Designing a two-helix minibinder against an SbtR-like C-terminal domain

Our target was the SbtR-like C-terminal domain-containing protein, a transcriptional regulator from the Terrabacteria group; the sequence used may be a single domain of it. The starting design was a 63-residue minibinder whose two helices lay against a largely helical, greasy surface of the target. Every structure here, and every gain, loss or tie, was computed, not measured.

Target sequence: MLAAYALMTYERPHGTELAALVHRGEHIARAQQQLSDFIRDLLTEGAETGDVRDDVAPDELASYCLHALAAASSLPSKAAVRRLVMVTLAGLRPPR

Starting design: DPGGDILDFISSFLEDIAEVLKAAASDDDDDKPLSAADIATKLLGILEKYKKKFRKLKARRKA

Backbone model:
């Protein structure tokens, strides 16, 4: 009884939630992929000109920026978003 | 000012995208959230705007 109930609950929310995420996520995931590609291009250009650090792969820096966007979107104020973006930008600058 | 153009560009871009994501995550009307298509349209619109600006920046830098 308990094992069957746990499996049912575990799989049902997963299955139903996954389907809903796929529908919502397809539109958002495509946009995020294009955002990631663009950020990667910006970071690559910046690294070539010396504006952005070149000791971390552009893909890793892009992932960093995307996670910052996810965190920023849940912040309670525009000022908090700006501060997080400022911190994010500081991480992109070349080291000494 | 080589550093300012790219980092400033990234800053403006990230802030604009974050604003759309905050609005999309906001529960400003419980039963009527922005559709995924509406969110994607807003995000891609911002992306196209900044892609166009970036092409202009790259052209100026190469000149």
């Amino acid at each position: 009884m308990l094992a069957a109930y746990a499996l049912m609950t575990y799989e049902r929310p997963h299955g139903t939630e996954l389907a809903a995420l796929v529908h919502r996520g397809e539109h958002i995931a495509r946009a995020q992929q294009q955002l990631s590609d663009f950020i990667r291009d910006l970071l690559t250009e910046g690294a070539e000109t010396g504006d952005v650090r070149d000791d971390v792969a552009p893909d890793e820096l892009a992932s960093y920026c995307l996670h910052a966007l996810a965190a920023a979107s849940s912040l309670p104020s525009k000022a908090a978003v700006r501060r997080l973006v400022m911190v994010t930008l500081a991480g992109l600058r070349p080291p000494r | 000012d080589p550093g300012g153009d790219i980092l400033d560009f990234i800053s403006s871009f990230l802030e604009d995208i974050a604003e759309v994501l905050k609005a999309a995550a906001s529960d400003d009307d419980d039963d009527k959230p922005l559709s995924a298509a509406d969110i994607a349209t807003k995000l891609l619109g911002i992306l196209e705007k900044y892609k166009k600006k970036f092409r202009k920046l790259k052209a100026r830098r190469k000149a």

In the starting model, the binder's helix 1 did most of the burying. Its F13 sat on target residues L35, F38 and I39, I10 on L42, L89 and L92, and L14 on L69 and V85. Helix 2 ran alongside, with L47, Y50 and F54 around target F38, and A36 and A40 near target H27. At the far end of helix 2, binder R61 paired with target D51. This design was our first current lead, and each variant was built on whichever design held that place.

1. The first variant carried F13->W, L14->S and K51->L. Binding after these mutations was predicted to be far weaker, and the starting design stayed the current lead. F13 had packed on target L35, F38 and I39, L14 on L69 and V85, and K51, on helix 2, on F38. The model could not place the variant with confidence, so there were no new contacts to trust. One plausible factor was serine, which is small and polar where leucine had met greasy residues, but the three mutations were not separated.

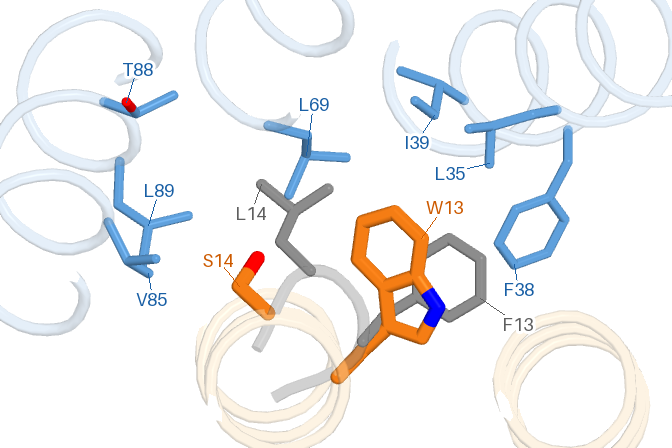
Close-up of F13->W and L14->S near target residues L35, F38, I39, L69, V85, T88 and L89, with the old side chains gray, the new ones orange and the target's residues blue. Only one of the repeated predictions is pictured each time, with dashes for its possible hydrogen bonds; the text goes by what most predictions agree on, which may be fewer bonds.

2. Next came S11->W, A18->E and A40->Y. With the binder carrying all three, its affinity for the target was predicted to fall, and the current lead was unchanged. On helix 1, W11 reached R82, V85, M86 and L89, where S11 had met only L89. E18 packed on V81, and on helix 2 Y40 added A31 to H27. Elsewhere, E15 lost V85 and K22 lost its hydrogen bond to the backbone of L75. Perhaps the charge on E18 sat poorly beside greasy V81; more contact, at any rate, did not mean a better prediction.

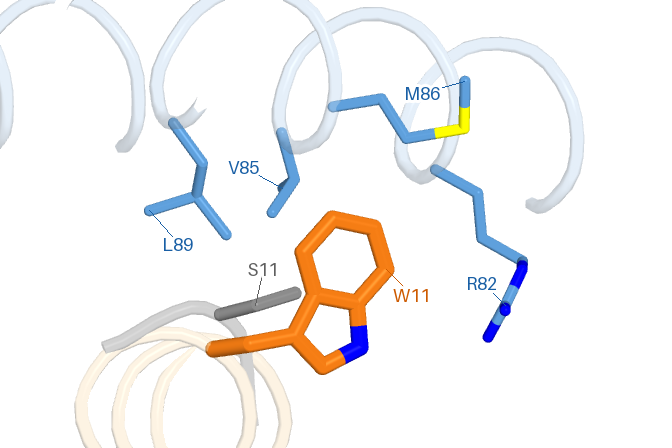
Close-up of S11->W with target residues R82, V85, M86 and L89.

3. This variant combined L14->F, L21->N and A25->G, all on helix 1. Once it was considered, binding was expected to increase relative to the current lead, so it became the new one. L14 had touched L69 and V85; F14 covered those and also I39, C65, T88 and L89. N21 gave up packing on L69 and S73 for a hydrogen bond to the backbone of L69, while G25, like A25, only grazed S73. The larger aromatic side chain probably filled this greasy pocket better, though its share of the gain was not isolated.

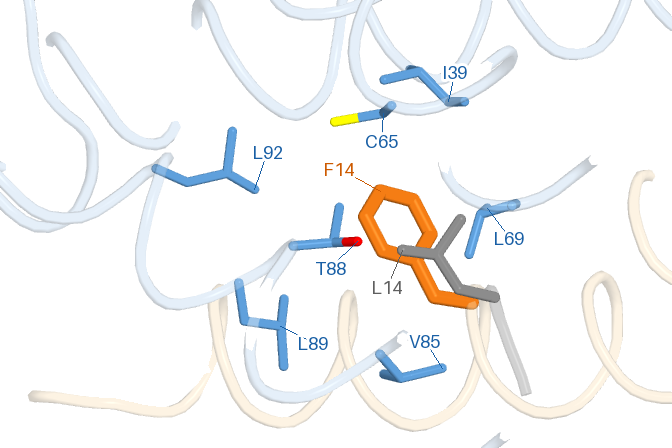
Close-up of L14->F with target residues I39, C65, L69, V85, T88, L89 and L92.

4. On that new lead we placed E15->F, A18->Y and A37->S. The variant, set against the current lead, was predicted to be a far weaker binder of the target, and it was dropped. F15 packed on V81, R82 and V85, where E15 had met V85 alone. Y18 packed on A72 and V81, which A18 had only brushed, and S37 on helix 2 lightly touched H27. Meanwhile F14 lost V85 and T88. Two bulky rings may have crowded helix 1 and disturbed F14.

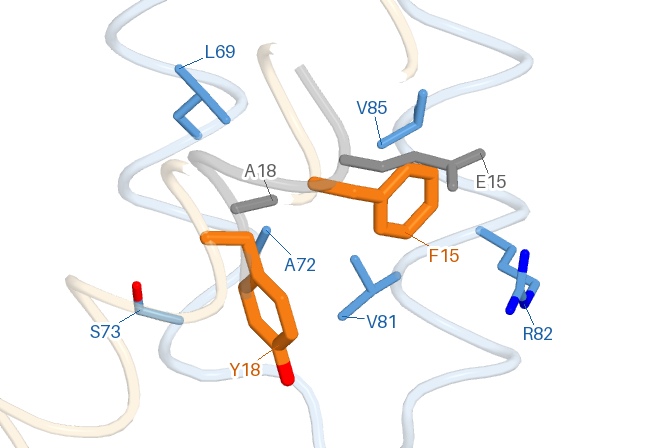
Close-up of A18->Y and E15->F with target residues L69, A72, S73, V81, R82 and V85.

5. Here the mutations were E15->M, F54->K and R61->Q. Binding after them was predicted to be the same, and the current lead stayed. M15 swapped V85 for V81 and R82. On helix 2, K54 kept F38 and L42 and formed a salt bridge with E45, which F54 had merely packed against. Q61 lost R61's hydrogen bond to T49 and its salt bridge with D51. The new charge pair may have offset the lost one.

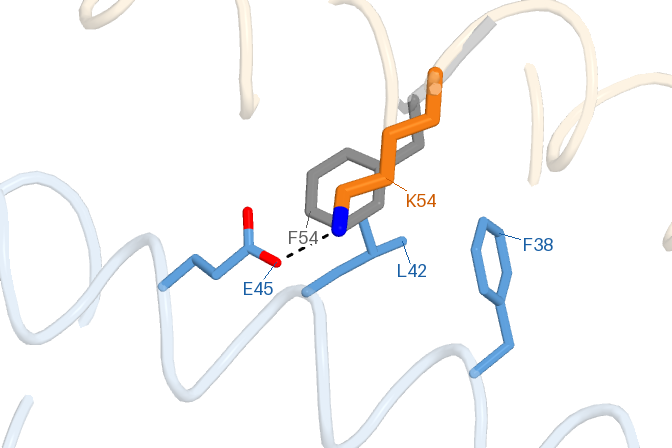
Close-up of F54->K with target residues F38, L42 and E45.

6. The next set was F14->Y, L44->F and Y50->Q. With these in the binder, its affinity for the target was predicted to fall a long way, and the current lead was kept. F14 had been buried among I39, C65, L69, V85, T88 and L89; on helix 2, L44 had packed on A31 and Q34, and Y50 on F38. No trustworthy placement came back for the variant. Tyrosine would bring a polar hydroxyl into F14's mostly greasy pocket, a possible cost, but any of the three could have been responsible.

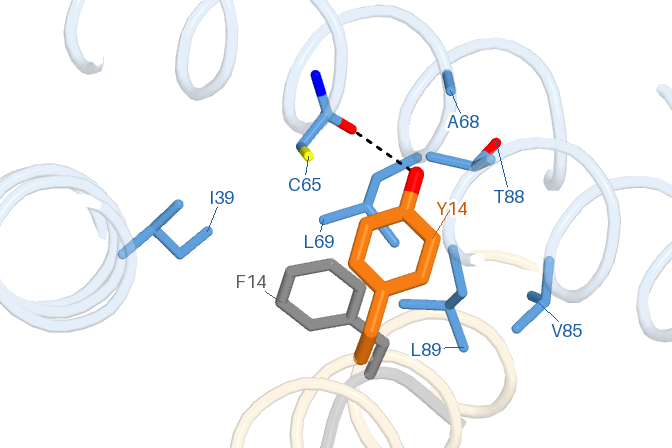
Close-up of F14->Y with target residues I39, C65, A68, L69, V85, T88 and L89.

7. We then looked at I10->V, F13->Y and F54->E. Once this variant was considered, binding was expected to stay level with the current lead, which was retained. V10 kept L42 and L89. Y13 held L35, F38 and I39, lost L42, and gained a hydrogen bond to the backbone of L35. E54 kept F38 but put a negative charge near negative E45, while binder K58 formed a salt bridge with that same E45. That nearby lysine may have eased the repulsion.

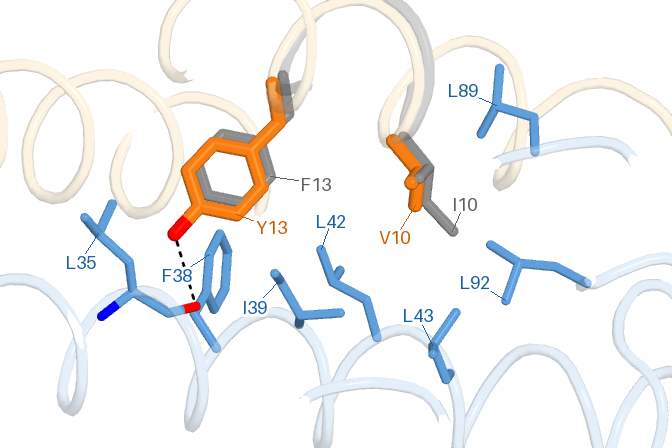
Close-up of F13->Y and I10->V with target residues L35, F38, I39, L42, L43, L89 and L92.

8. This one held I10->W, L47->S and Y50->W. Set against the current lead, it was predicted to be a weaker binder of the target, and it went no further. W10 spread over L42, L43, L89 and L92, and W50 stayed on F38. S47, however, only grazed Q34, L35 and F38, all of which L47 had packed against. F9 also lost F38, and F14 lost I39. Losing a greasy side chain at 47 was a likely cost, one that new salt bridges from E15 to R82 and K58 to E45 did not make up.

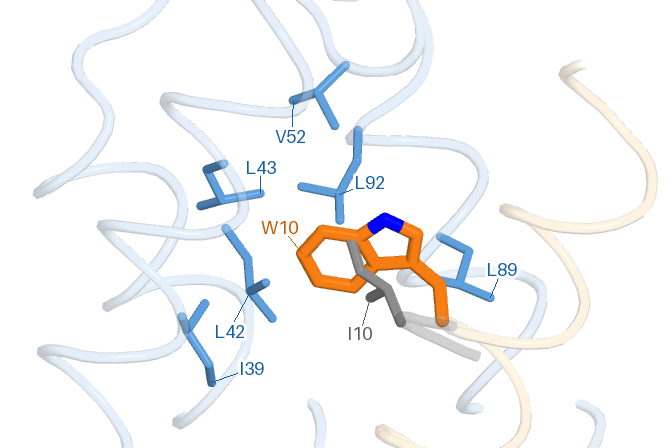
Close-up of I10->W with target residues I39, L42, L43, V52, L89 and L92.

9. Next were S11->D, I39->E and F54->Y. Binding after this trio was predicted to be the same, so the current lead stood. D11 packed on L89, which S11 had only brushed, and E39 on helix 2 still packed on I28. Y54 kept F38 and L42 and hydrogen-bonded to E45. Its hydroxyl suited that charged neighbor, while the ring could still cover the greasy ones, which may be why the swap was tolerated.

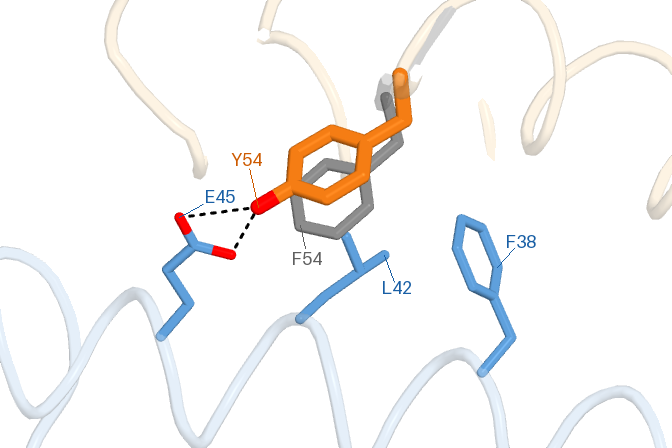
Close-up of F54->Y with target residues F38, L42 and E45.

10. The mutations this time were A18->V, E19->Q and K51->M. Were the binder to carry them, its affinity for the target was predicted to fall, and the current lead remained. V18 packed on A72 and V81, and M51 still covered F38. Q19 only grazed K78, against which E19 had packed. F14 lost T88, and N21 exchanged its hydrogen bond to the backbone of L69 for one to S73. Removing the negative charge near positive K78 may have contributed.

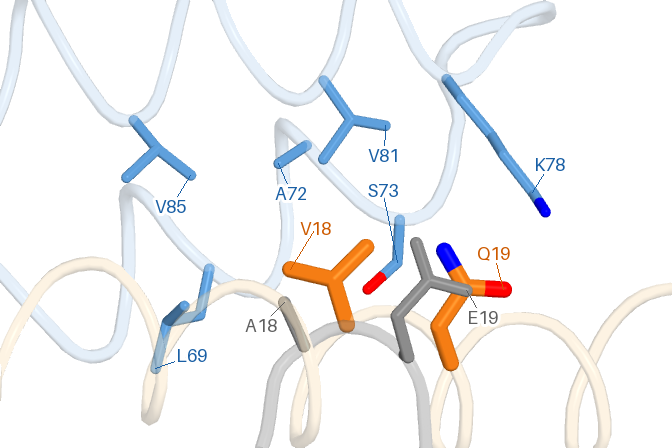
Close-up of A18->V and E19->Q with target residues L69, A72, S73, K78, V81 and V85.

11. Here we had I6->L, K22->F and L43->I. Once the variant was considered, binding was expected to increase relative to the current lead, and it took over that role. On helix 1, L6 moved from G46 and D51 to E45, and F22 packed on A72, S77, K78 and V81, adding K78 to what K22 had touched. On helix 2, I43 kept L35 but lost A31, while T41 gained a hydrogen bond to H27. An aromatic ring probably suited A72 and V81 better than a charged lysine, though the gain belonged to the set.

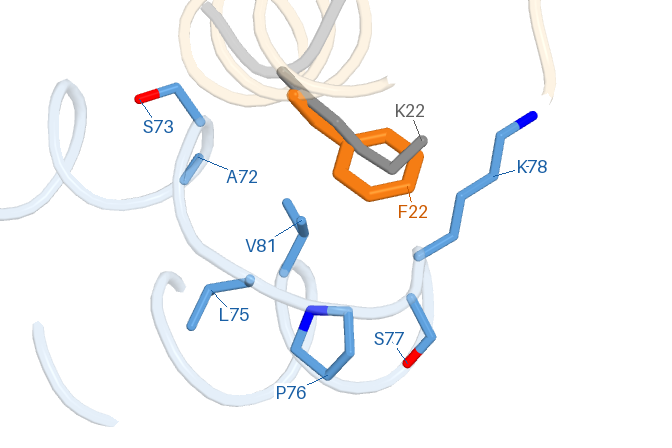
Close-up of K22->F with target residues A72, S73, L75, P76, S77, K78 and V81.

12. Starting from that design, we introduced L7->N, A40->Y and I43->Y. The variant, set against the current lead, was predicted to be a weaker binder of the target, and it was set aside. N7 packed on D51, which L7 had only brushed. Y40 traded I28 for A31 while keeping H27, and Y43 added A31 to L35. T41 lost its hydrogen bond to H27. Two large tyrosines on helix 2 may have disturbed that neighboring contact.

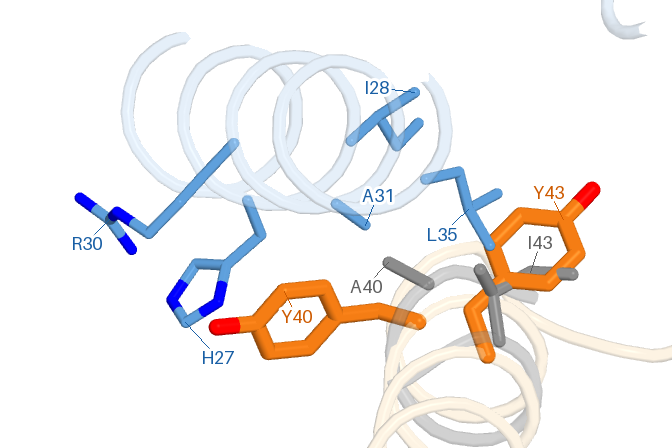
Close-up of A40->Y and I43->Y with target residues H27, I28, R30, A31 and L35.

13. A pair followed: P33->L, in the loop between the helices, and A37->E, on helix 2. Binding with both in place was predicted to be the same, and the current lead was unchanged. Neither P33 nor L33 had a steady target contact. E37 packed on R24, where A37 had only skimmed R24, H27 and I28. Glutamate's charge is opposite to arginine's, but the model showed no salt bridge, which fits the lack of a gain.

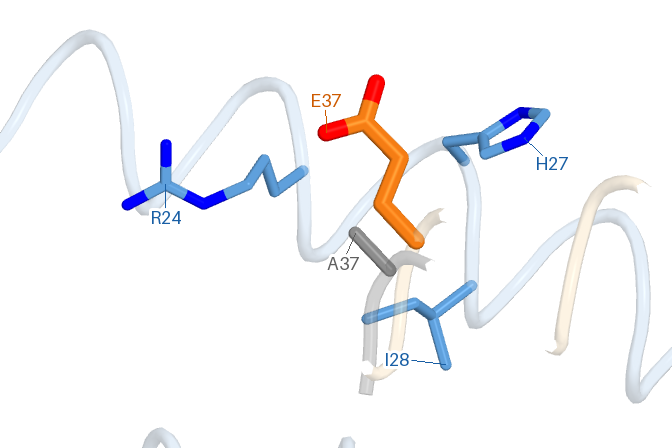
Close-up of A37->E with target residues R24, H27 and I28.

14. We next changed F9->I on helix 1 and R61->M near the end of helix 2. With both mutations, the binder's affinity for the target was predicted to rise, and this design became the current lead. The contacts did not explain it well. I9 only skimmed L42, whereas F9 had packed on F38 and L42, and M61 lost the salt bridge with D51 for light touches on E45 and T49. L7 gained D51 and F54 gained D41, but I10 lost L89.

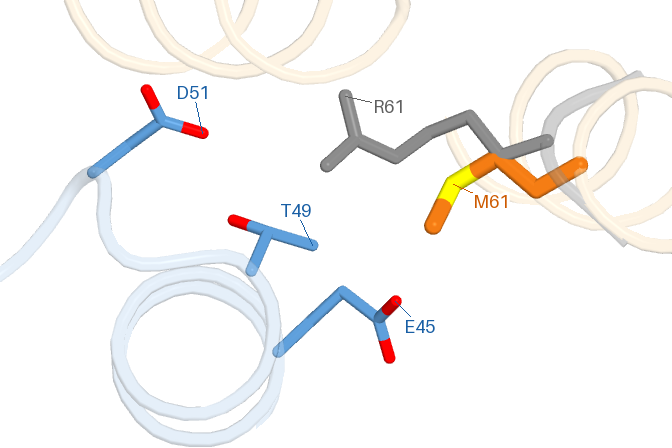
Close-up of R61->M with target residues E45, T49 and D51.

15. The newest lead then received F14->R, F22->L and Y50->E. Once this variant was considered, binding was expected to decrease sharply relative to the current lead, which was kept. F14 had packed on C65, L69, T88, L89 and L92, F22 on A72, S77, K78 and V81, and Y50 on F38. The variant could not be placed reliably. A positive charge in F14's greasy pocket was a likely problem, though not one tested alone.

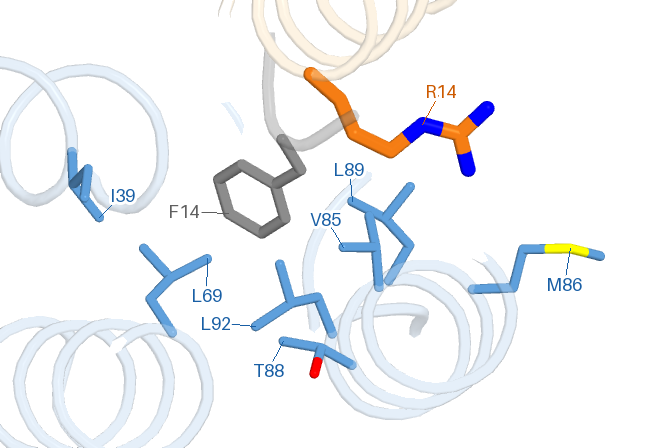
Close-up of F14->R with target residues I39, L69, V85, M86, T88, L89 and L92.

16. This variant joined L7->M, E15->G and A37->E. Set against the current lead, it was predicted to be an equivalent binder of the target, so the lead did not move. M7 packed on D51 just as L7 had, and G15 brushed V85 as E15 had. E37 now formed a salt bridge with R24. That pairing of opposite charges brought no predicted gain, perhaps because it lay at the edge of the contact.

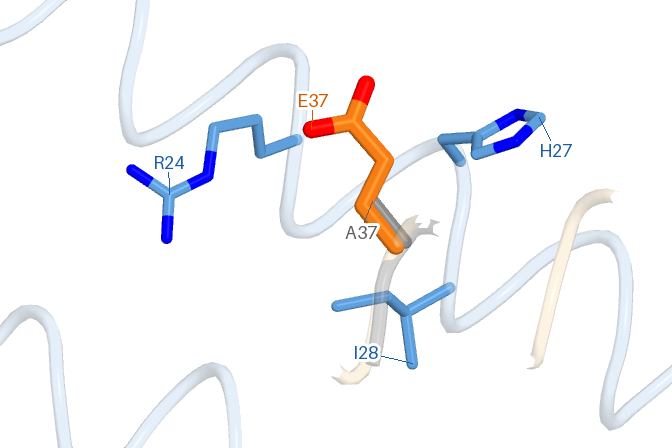
Close-up of A37->E with target residues R24, H27 and I28.

17. L7->M and A37->E appeared again, this time with L47->I. Binding after these mutations was predicted to be the same, and the current lead was retained. M7 stayed on D51, and E37 packed on R24 and H27. I47 held Q34, L35 and F38, exactly the residues L47 had covered. Leucine and isoleucine are close in size and equally greasy, which probably explains the tolerance. K51 did lose a hydrogen bond to Q34, while L44 gained packing there.

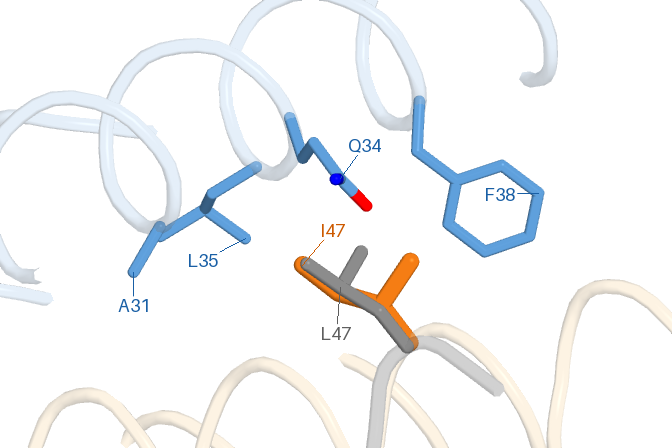
Close-up of L47->I with target residues A31, Q34, L35 and F38.

18. On helix 2 we combined A37->E, G45->E and L57->Y. If the binder carried them, its affinity for the target was predicted to hold steady, and the current lead stayed. E37 only skimmed R24, H27 and I28, much as A37 had. Neither G45 nor E45 of the binder had a steady target contact. Y57 packed on the target's own E45, which L57 had not reached. These were mostly peripheral changes, consistent with a level result.

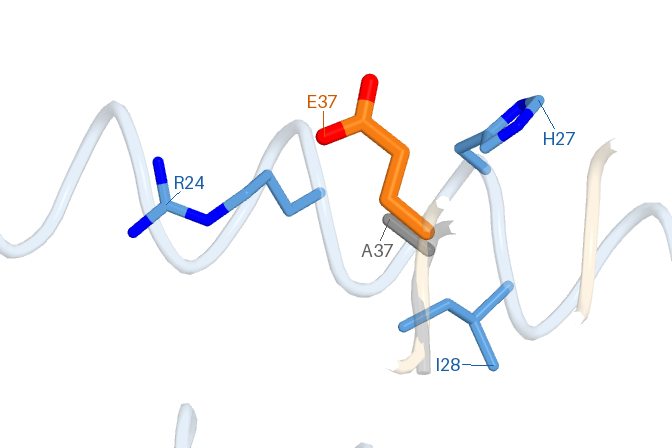
Close-up of A37->E with target residues R24, H27 and I28.

19. The mutations here were I17->Y, A18->L and K51->M. Once the variant was considered, binding was expected to decrease greatly relative to the current lead, and it was not adopted. Y17 kept L35 and L69, and L18 packed on L69, A72 and V81, which A18 had only brushed. M51 held F38 but lost K51's hydrogen bond to Q34. F13 lost L42, and F14 lost T88 while gaining V85. Added bulk at 17 and 18 may have shifted those two phenylalanines.

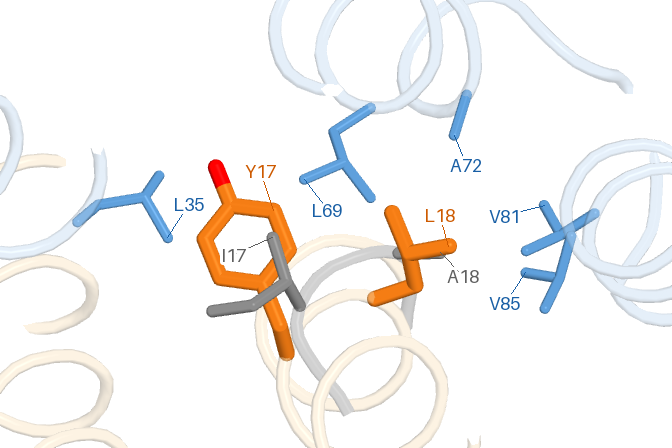
Close-up of A18->L and I17->Y with target residues L35, L69, A72, V81 and V85.

The best design overall was therefore the one reached with F9->I and R61->M. It differed from the start by I6->L, F9->I, L14->F, L21->N, K22->F, A25->G, L43->I and R61->M, and was predicted to bind far more strongly than the starting design.

Final design: DPGGDLLDIISSFFEDIAEVNFAAGSDDDDDKPLSAADIATKILGILEKYKKKFRKLKARMKA

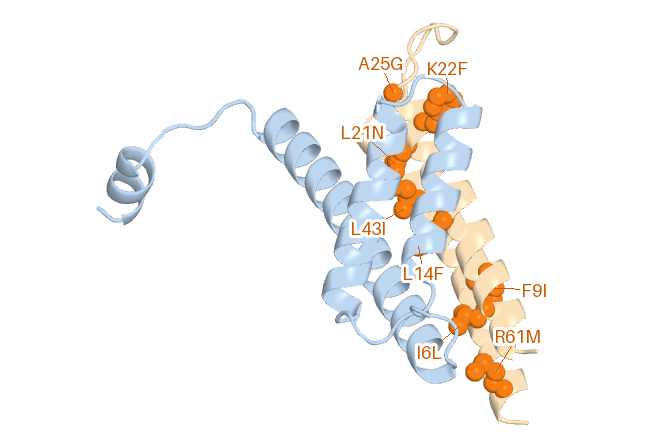
The whole final complex, with the target pale blue, the binder pale orange and the side chains that differ from the start shown as orange spheres.

What did this target seem to want? The predictions favored a greasy helix 1. At binder position 14, phenylalanine came in with a gain, while serine, tyrosine and arginine all arrived in sets that lost badly. At 22, phenylalanine also came in with a gain, and the set that cut it back to leucine lost. Position 13 tolerated tyrosine, and 10 tolerated valine.

Position 18 favored staying small: glutamate, tyrosine, valine and leucine all appeared in losing sets, despite touching more of the target. On helix 2, position 47 favored a greasy side chain, with isoleucine as good as leucine and serine in a losing set. Tyrosine at 40 lost in both its sets, so a small residue looks safer there. Changes at 50 and 51 also appeared only in losing sets, which favors keeping Y50 and K51, though neither was tested alone.

The rim was more forgiving. Position 54 accepted lysine, glutamate or tyrosine near target E45, and glutamate at 37 made no predicted difference in any of the sets that held steady. The advice, then, is to fill the pocket around target L69 and L89 with an aromatic, keep polar or charged groups out of it, avoid bulk at 18, and not count on extra contacts or salt bridges alone to improve the prediction.